# Designing a minibinder against a phosphoglycerate mutase 2-like protein

A histidine, flanked by an arginine and a glycine just past the end of a β-strand, marks the binding site on the target, a phosphoglycerate mutase 2-like protein. The structures and binding effects described here are model predictions, and experiments might show something different.

Target sequence: MTTAHRLVIVRHGESTWNQENCFCSWFDADLSEKGLEEARRGGQAIRDAGLKFDICYTSVLKRAIKTLWTILEGTDQMWLPVVRSWRLNERHYGGLTGLNKAETAAKHGEEQVKIWHRSFDIPPPSMDQEHPYYKTISESRSYKSLKEGELPS

Starting 68-residue binder: QLRVRARRLRVAGARPVSFADFLRNPRRRRAFEFLARQLLASPARRALVVYDNDDPDDPQPMFEVELQ

Predicted starting complex, target first:
Amino acid sequence: MTTAHRLVIVRHGESTWNQENCFCSWFDADLSEKGLEEARRGGQAIRDAGLKFDICYTSVLKRAIKTLWTILEGTDQMWLPVVRSWRLNERHYGGLTGLNKAETAAKHGEEQVKIWHRSFDIPPPSMDQEHPYYKTISESRSYKSLKEGELPS
Amino acid sequence: QLRVRARRLRVAGARPVSFADFLRNPRRRRAFEFLARQLLASPARRALVVYDNDDPDDPQPMFEVELQ
């Protein structure tokens, strides 16, 4: 028997803010109905492959957590230990958080939005304290244990 | 340096991406390295990871990854 370690890496199902074409960022958007179905299909694929696990990892955001729960239910592995870590959260999109992607593209150009959305070299605009979602994110109990410099802005 | 063997599992999605291309994003690479260290330091051998990527226009396939 090999001593190899294995990971199965799965994306969360569609969120309600994906459905509304908004930048989710660290906003805790829930799964859409389509997202729940995507999670069930992911669970079926794992079940069909006969994959068993010893531990689970996910983000602190419910779209990922509920996708995991749905997979674990569909594969009869709900007892597994789960480690939740902000290190698995999506990129923080700063001031873009909550903005509609099409409206943002109309204002700034499609190429600029692609750069902010997909480039890892160019940061999005910072989220200032007046941003509508600043307090919701920065004051979330999910980040209570983070050190001062670990919260993005 | 972490050495891996990876394959995609078929799930309905938009664009195929290799695991090597998936890891070109430094944020994803750091997250993967964090997970690999956690797994290697634990008694567990097999992990299920649900990662957070909120871009429906860039869905990533499901990967099965073996650490070398």

The binder's second strand runs between two target strands, pairing with R6–V10 on one side and I55–Y57 on the other, and leads into a loop beside target H12. The binder's third strand pairs with target H5–I9, while its second helix lies across target L7, Y57 and L88. Every swap is made in the binder, and the starting design is the first lead.

## 1. L35->M/L67->N

Binder L35 rests against target Y57 and L88, and L67 against target H5 and L7. Predicted binding by this candidate trails that of the current lead, so it is set aside.

M35 keeps its neighbors and adds target L7. N67 gains a backbone-directed hydrogen bond at target H5 but leaves L7. Losing that hydrophobic contact may be the cost, though neither swap is isolated.

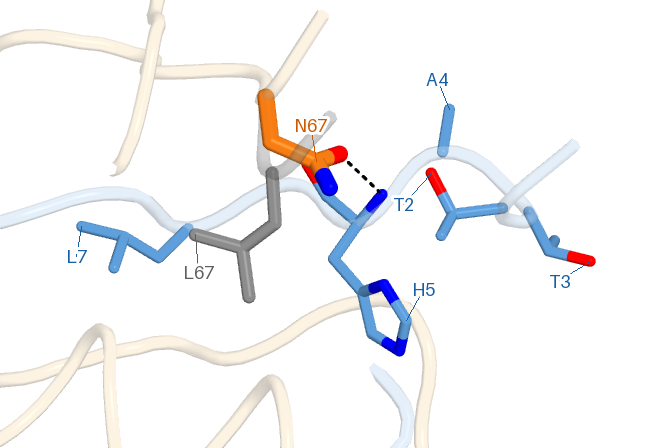
L67->N near target H5 and L7, with the old side chain in gray, the new one in orange and target residues in blue. These views use one predicted model apiece and draw its polar contacts as dashes; the text counts only contacts that most of the models share.

## 2. R27->M/D57->W

Binder R27 lies against target E90 and R91, while D57 grazes target R118. In the model, this binder performs like the current lead, which stays.

M27 trades target E90 for F120, and W57 settles against target H117 and R118. Extra nonpolar contact at this edge apparently brings no net gain.

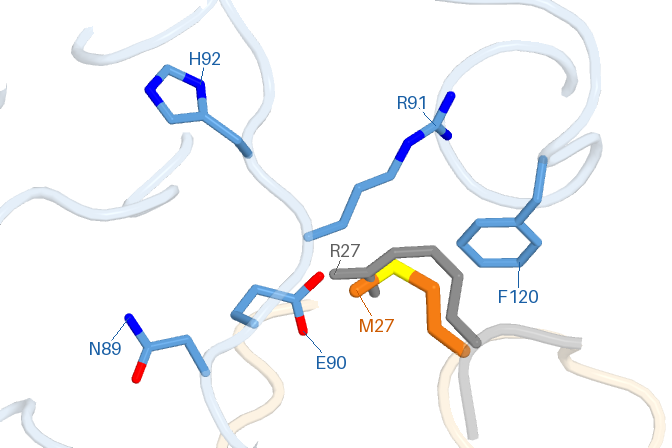
R27->M with target E90, R91 and F120.

## 3. R27->A/N53->L/D57->G/L67->N

Three of these positions start as described above; the fourth, binder N53, meets target R11 and hydrogen-bonds through its backbone to R11 and H12. The predicted effect is unfavorable, and the swaps are dropped.

L53 preserves those contacts, A27 retains only target R91, and G57 loses touch with the target. N67 again adds hydrogen bonds while leaving target L7, suggesting that they substitute poorly for hydrophobic packing here.

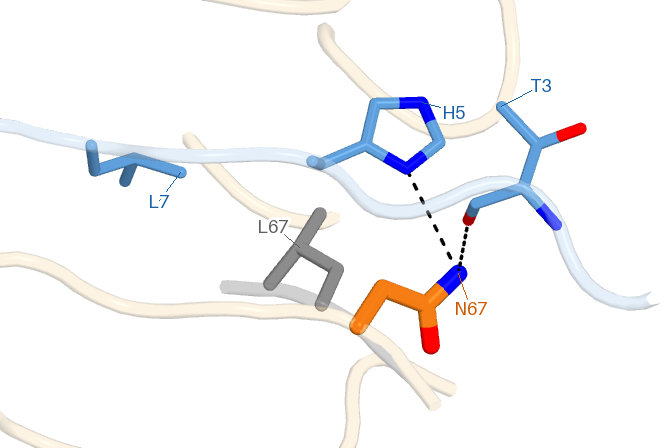
L67->N with target T3, H5 and L7.

## 4. R46->K/D52->E

Binder R46 forms a salt bridge with target D54. Binder D52 forms one with target R63 and hydrogen-bonds to target S59. Computed binding is essentially unaltered, and the lead stands.

K46 loses its salt bridge but maintains the strand pairing. E52 still engages target R63 and S59, so either acid seems to suit this pocket.

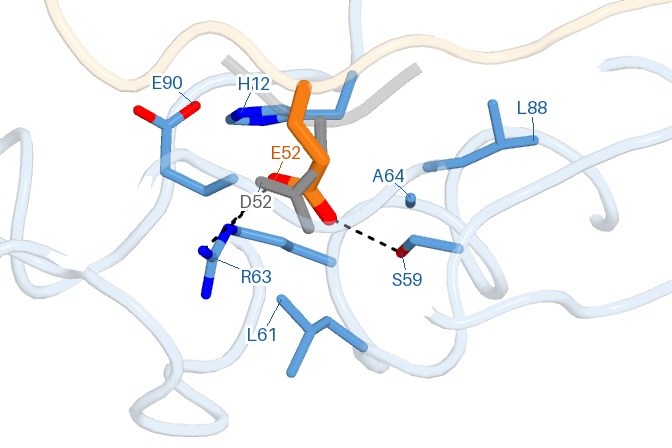
D52->E with target H12, S59, R63 and E90.

## 5. F34->I/L40->G/R46->E/E66->Q

Binder F34 contacts target R87, L40 contacts H5, R46 bridges to D54, and E66 lies against A4 and R6. Predicted binding moves downward, so the candidate is discarded.

I34 still meets target R87, and E46 finds a new salt bridge with target R6. G40 and Q66 merely brush target H5. Thinner packing around the start of the target strand may be responsible.

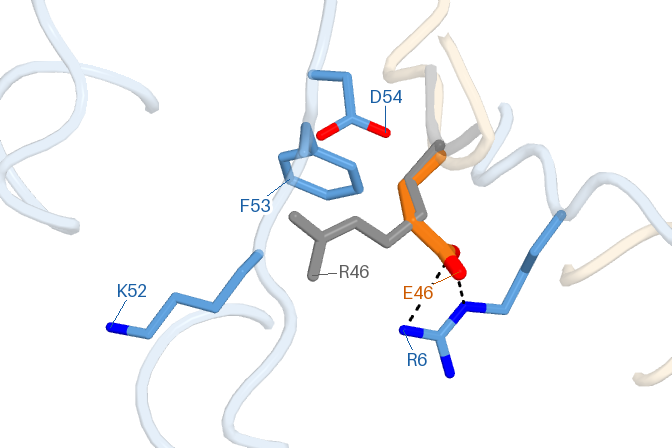
R46->E with target R6, F53 and D54.

## 6. N25->P/D54->N

Binder N25 touches target F120, and binder D54 sits close to the like charge of target E90. Modelled binding resembles that of the current lead, which is retained.

P25 keeps the contact with F120. N54 removes the charge clash and hydrogen-bonds to target S15 and N18, but gives up a bond to the backbone of target C24. These changes may offset each other.

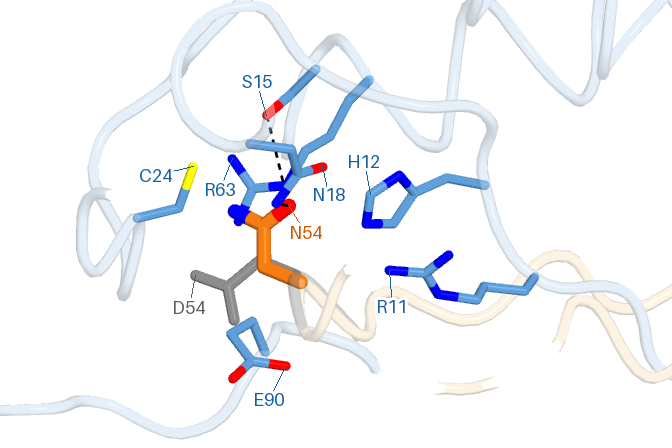
D54->N with target S15, N18, C24 and E90.

## 7. P26->L/V50->I/Y51->W/E66->D

Binder P26 meets target F120, and E66 meets target A4 and R6. In the central strand, V50 nestles against target A64, T67 and L68, and Y51 covers target I9–R11. This binder is predicted to underperform the current lead and is not kept.

L26 holds its contact, and D66 forms a salt bridge with target R6. I50 loses a backbone hydrogen bond to target T58, while W51 packs against I9 alone. Larger side chains may fit this enclosed strand poorly, but the four swaps cannot be separated.

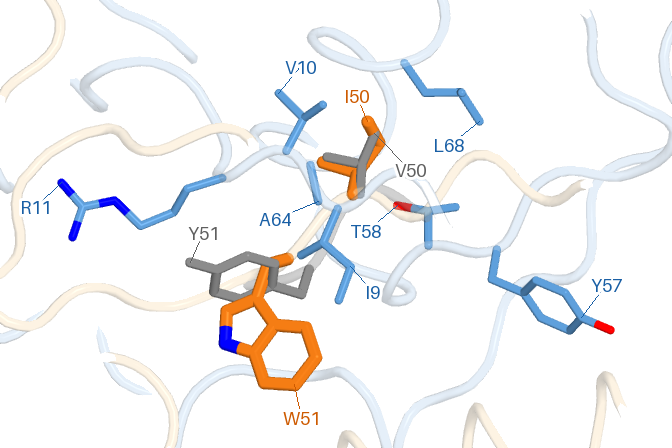
V50->I/Y51->W with target I9, V10, R11, T58, A64 and L68.

## 8. L48->M/Y51->F

Binder L48 occupies a hydrophobic pocket of target V8, F53, C56 and L68, and Y51 covers target I9–R11. The predicted effect is negligible, leaving the lead in place.

M48 reaches farther, to target I71 and L72, while F51 packs against I9 alone. Both keep their backbone pairing, which may matter more than the exact side-chain fit.

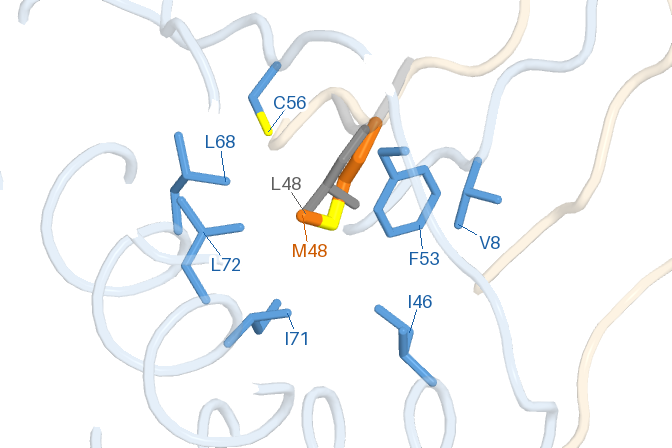
L48->M with target F53, C56, L68, I71 and L72.

## 9. D55->E/E64->K

Binder D55 and E64 form salt bridges with target R118 and R6, respectively. The calculation finds binding about the same, and neither swap is adopted.

Both bridges disappear, and K64 places a positive charge beside target R6. These ion pairs probably contribute little, as is common where water competes for the charges.

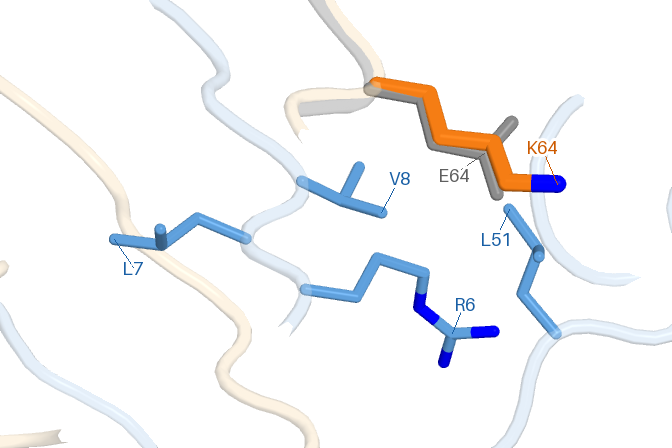
E64->K with target R6, L7 and L51.

## 10. N25->Q/L40->V/A44->L/D52->E

Binder N25, L40 and A44 touch target F120, H5 and I55, respectively, while D52 pairs with target R63. Predicted binding shifts in neither direction, and the lead is unchanged.

Q25 loses its contact, V40 keeps its own, and L44 adds target D54. E52 again preserves the salt bridge, supporting the inference that this position tolerates a longer acid.

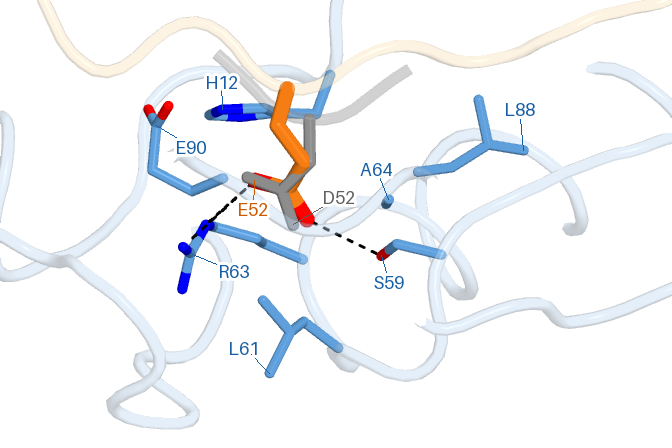
D52->E with target H12, S59, L61 and R63.

## 11. L35->G/V65->L

Binder L35 rests against target Y57 and L88, whereas V65 meets target L7 only through backbone pairing. Predicted binding surpasses that of the current lead, and this candidate replaces it.

L65 adds side-chain packing against target L7. G35 gives up its packing, and binder F34 now reaches target Y57 and L88. Removing bulk may let the helix settle differently, but neither swap can take the credit alone.

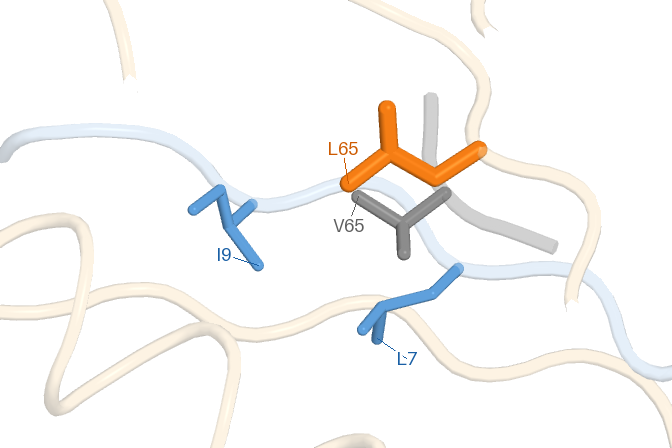
V65->L with target L7 and I9.

## 12. F22->I/R45->N/R46->Y/L65->W

Binder F22 contacts target I9, and L65 contacts target L7. R45 and R46 bond to the target through their backbones, and R46 also bridges to target D54. The model has this binder underperforming the current lead, so the swaps are dropped.

I22 loses I9, N45 adds target T3, and W65 stays against L7. Y46 spreads over target R6–V8 and L51–F53, while binder E66 loses its salt bridge to R6. Crowding by the new rings is one possible explanation.

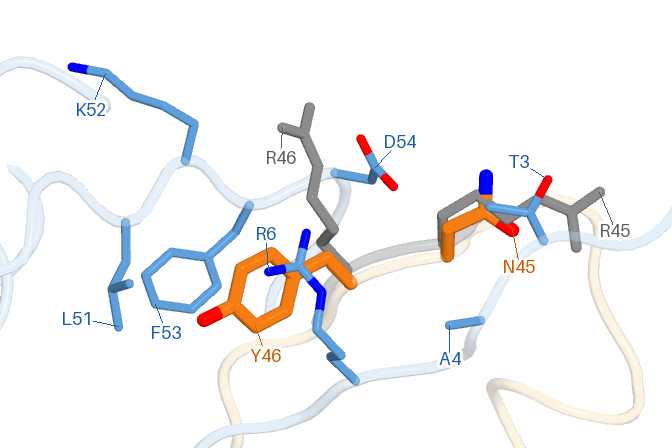
R45->N/R46->Y with target T3, R6, L51, F53 and D54.

## 13. F34->M/D57->N

Binder F34 spans target Y57, S85, R87 and L88, and D57 skims target R118. The predicted effect is neutral, so the current lead stays.

M34 retains only S85 and L88, and N57 remains peripheral. A flexible hydrophobic side chain appears adequate at position 34.

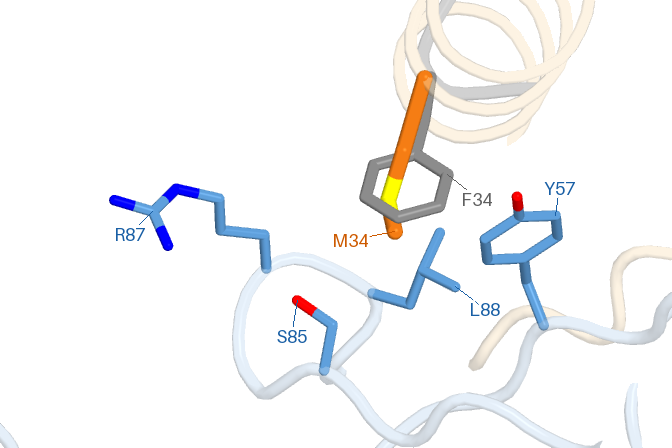
F34->M with target Y57, S85, R87 and L88.

## 14. V50->T/Y51->F/P61->N/L67->F

Binder V50 sits against target V10, A64, T67 and L68, Y51 covers target I9–R11, and L67 touches target H5. P61 has no lasting target contact. Computed binding is tighter, and this candidate becomes the current lead.

T50, similar in shape to valine, hydrogen-bonds to target T58 and the backbone of A64. F51 adds target L88, F67 reaches target L7, and N61 stays clear of the target. A well-placed hydroxyl and fuller hydrophobic packing may both contribute.

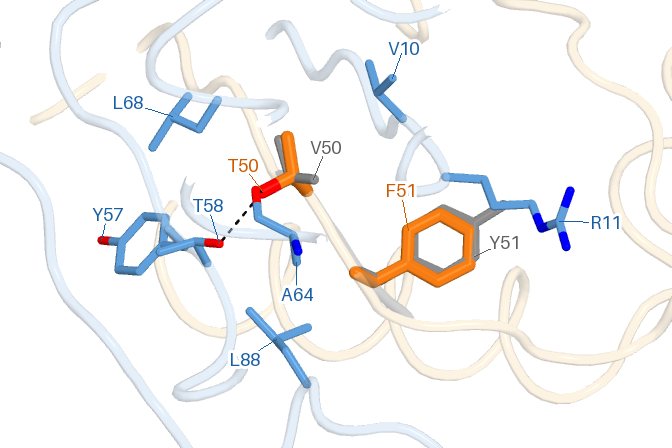
V50->T/Y51->F with target V10, R11, T58, A64 and L88.

## 15. L48->Y/L65->A

Binder L48 contacts target V8, F53 and L68, and L65 lies against target L7. Predicted binding shows no clear movement, and the lead is kept.

Y48 extends to target I46 and I71, A65 keeps only its backbone pairing, and binder T50 loses its hydrogen bonds to target T58 and A64. Fuller occupation of the pocket may compensate, or the lost contacts may matter less than they appeared to.

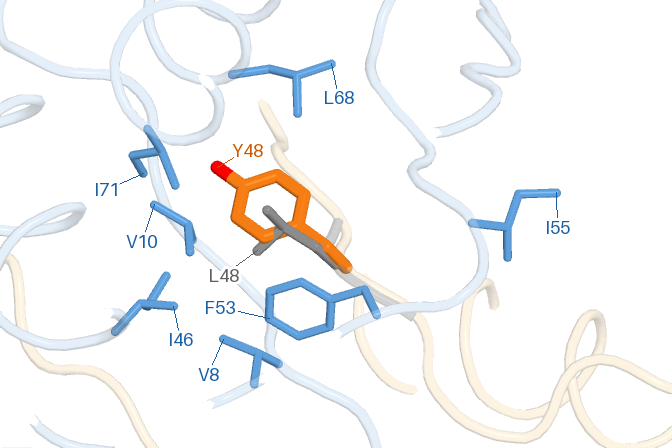
L48->Y with target V10, I46, F53, L68 and I71.

## 16. F34->M/R45->W/D52->R/D55->Q

Binder F34 spans target Y57, S85, R87 and L88, and R45 touches target T3. D52 and D55 form salt bridges with target R63 and R118. Predicted binding falls far behind that of the current lead, and the candidate is discarded.

M34 keeps R87 and L88, W45 meets target T2, A4 and H5, and Q55 loses contact. R52 pairs with target E90 but abandons S59, R63 and the backbone bond to L88. Since F34->M and loss of the R118 bridge were tolerated earlier, charge reversal at 52 is the likeliest cause, although W45 may contribute.

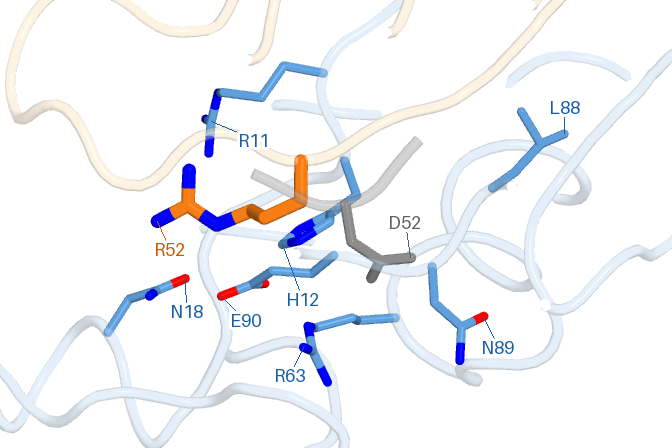
D52->R with target H12, R63, L88 and E90.

## 17. R7->Q/L40->Q

Binder R7 grazes target A49 and L51, and L40 only brushes target H5. In the model, this binder performs like the current lead, which remains.

Q7 has no persistent contact, and Q40 stays at the fringe. Both positions probably lie too far out to matter much.

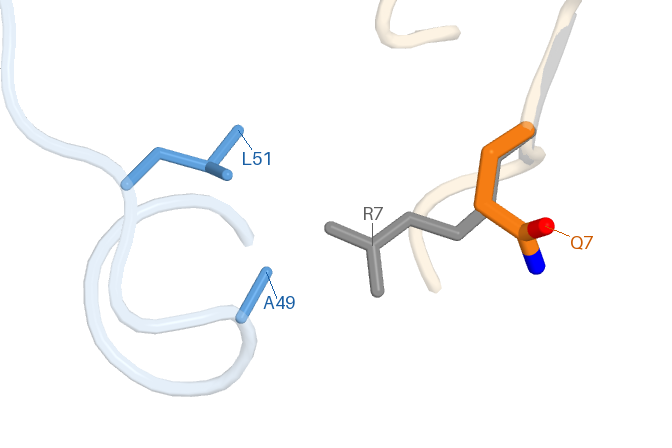
R7->Q with target A49 and L51.

## 18. L9->F/A44->L

Binder L9 rests against target L51, while A44 lightly touches target H5, D54 and I55. The predicted effect is unfavorable, so neither swap is kept.

F9 adds target V8, A45, I46 and A49, and L44 presses against target D54 and I55. These added contacts do not explain the decline. A44->L was tolerated in candidate 10, which tentatively points to F9.

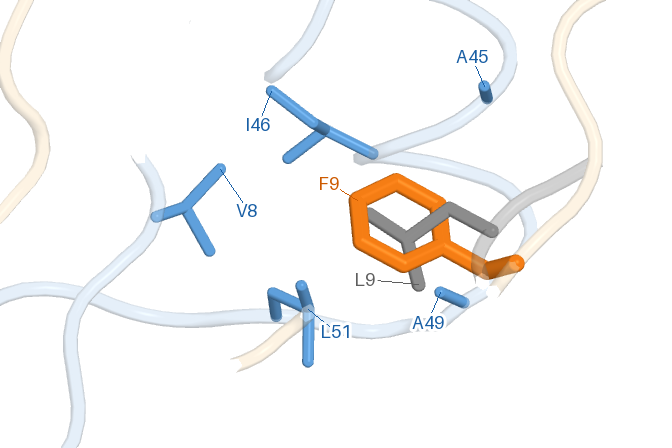
L9->F with target V8, A45, I46, A49 and L51.

## What the target asks of a binder

The best design is candidate 14, carrying L35->G/V50->T/Y51->F/P61->N/V65->L/L67->F. It is predicted to bind far better than the starting design, and its interface is modelled with confidence.

Final sequence: QLRVRARRLRVAGARPVSFADFLRNPRRRRAFEFGARQLLASPARRALVTFDNDDPDDPQNMFELEFQ

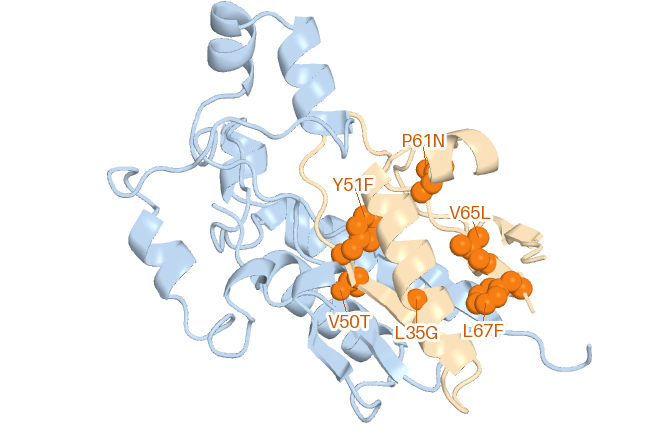
The final complex, with the target in pale blue, the binder in pale orange and side chains that differ from the start as orange spheres.

The predictions favor a binder that completes the target's β-sheet, with backbone pairing through binder positions 45–51 and 65–67. Position 48 suits a hydrophobic side chain, with room for leucine, methionine or tyrosine. Position 50 suits compact threonine or valine, and 51 a phenylalanine or tyrosine over target I9. At 52, the predictions favor an acid facing target S59 and R63. They also favor hydrophobic cover for target L7 from position 67, possibly helped by 65, and for target L88 from position 34, with glycine at 35 in the best design.

The clearest thing to avoid is arginine at 52. Asparagine at 67, tryptophan at 51 or 65 and phenylalanine at 9 also appear only in candidates with weaker predicted binding, though always alongside other swaps. Peripheral salt bridges and added bulk at the rim earn little in these predictions.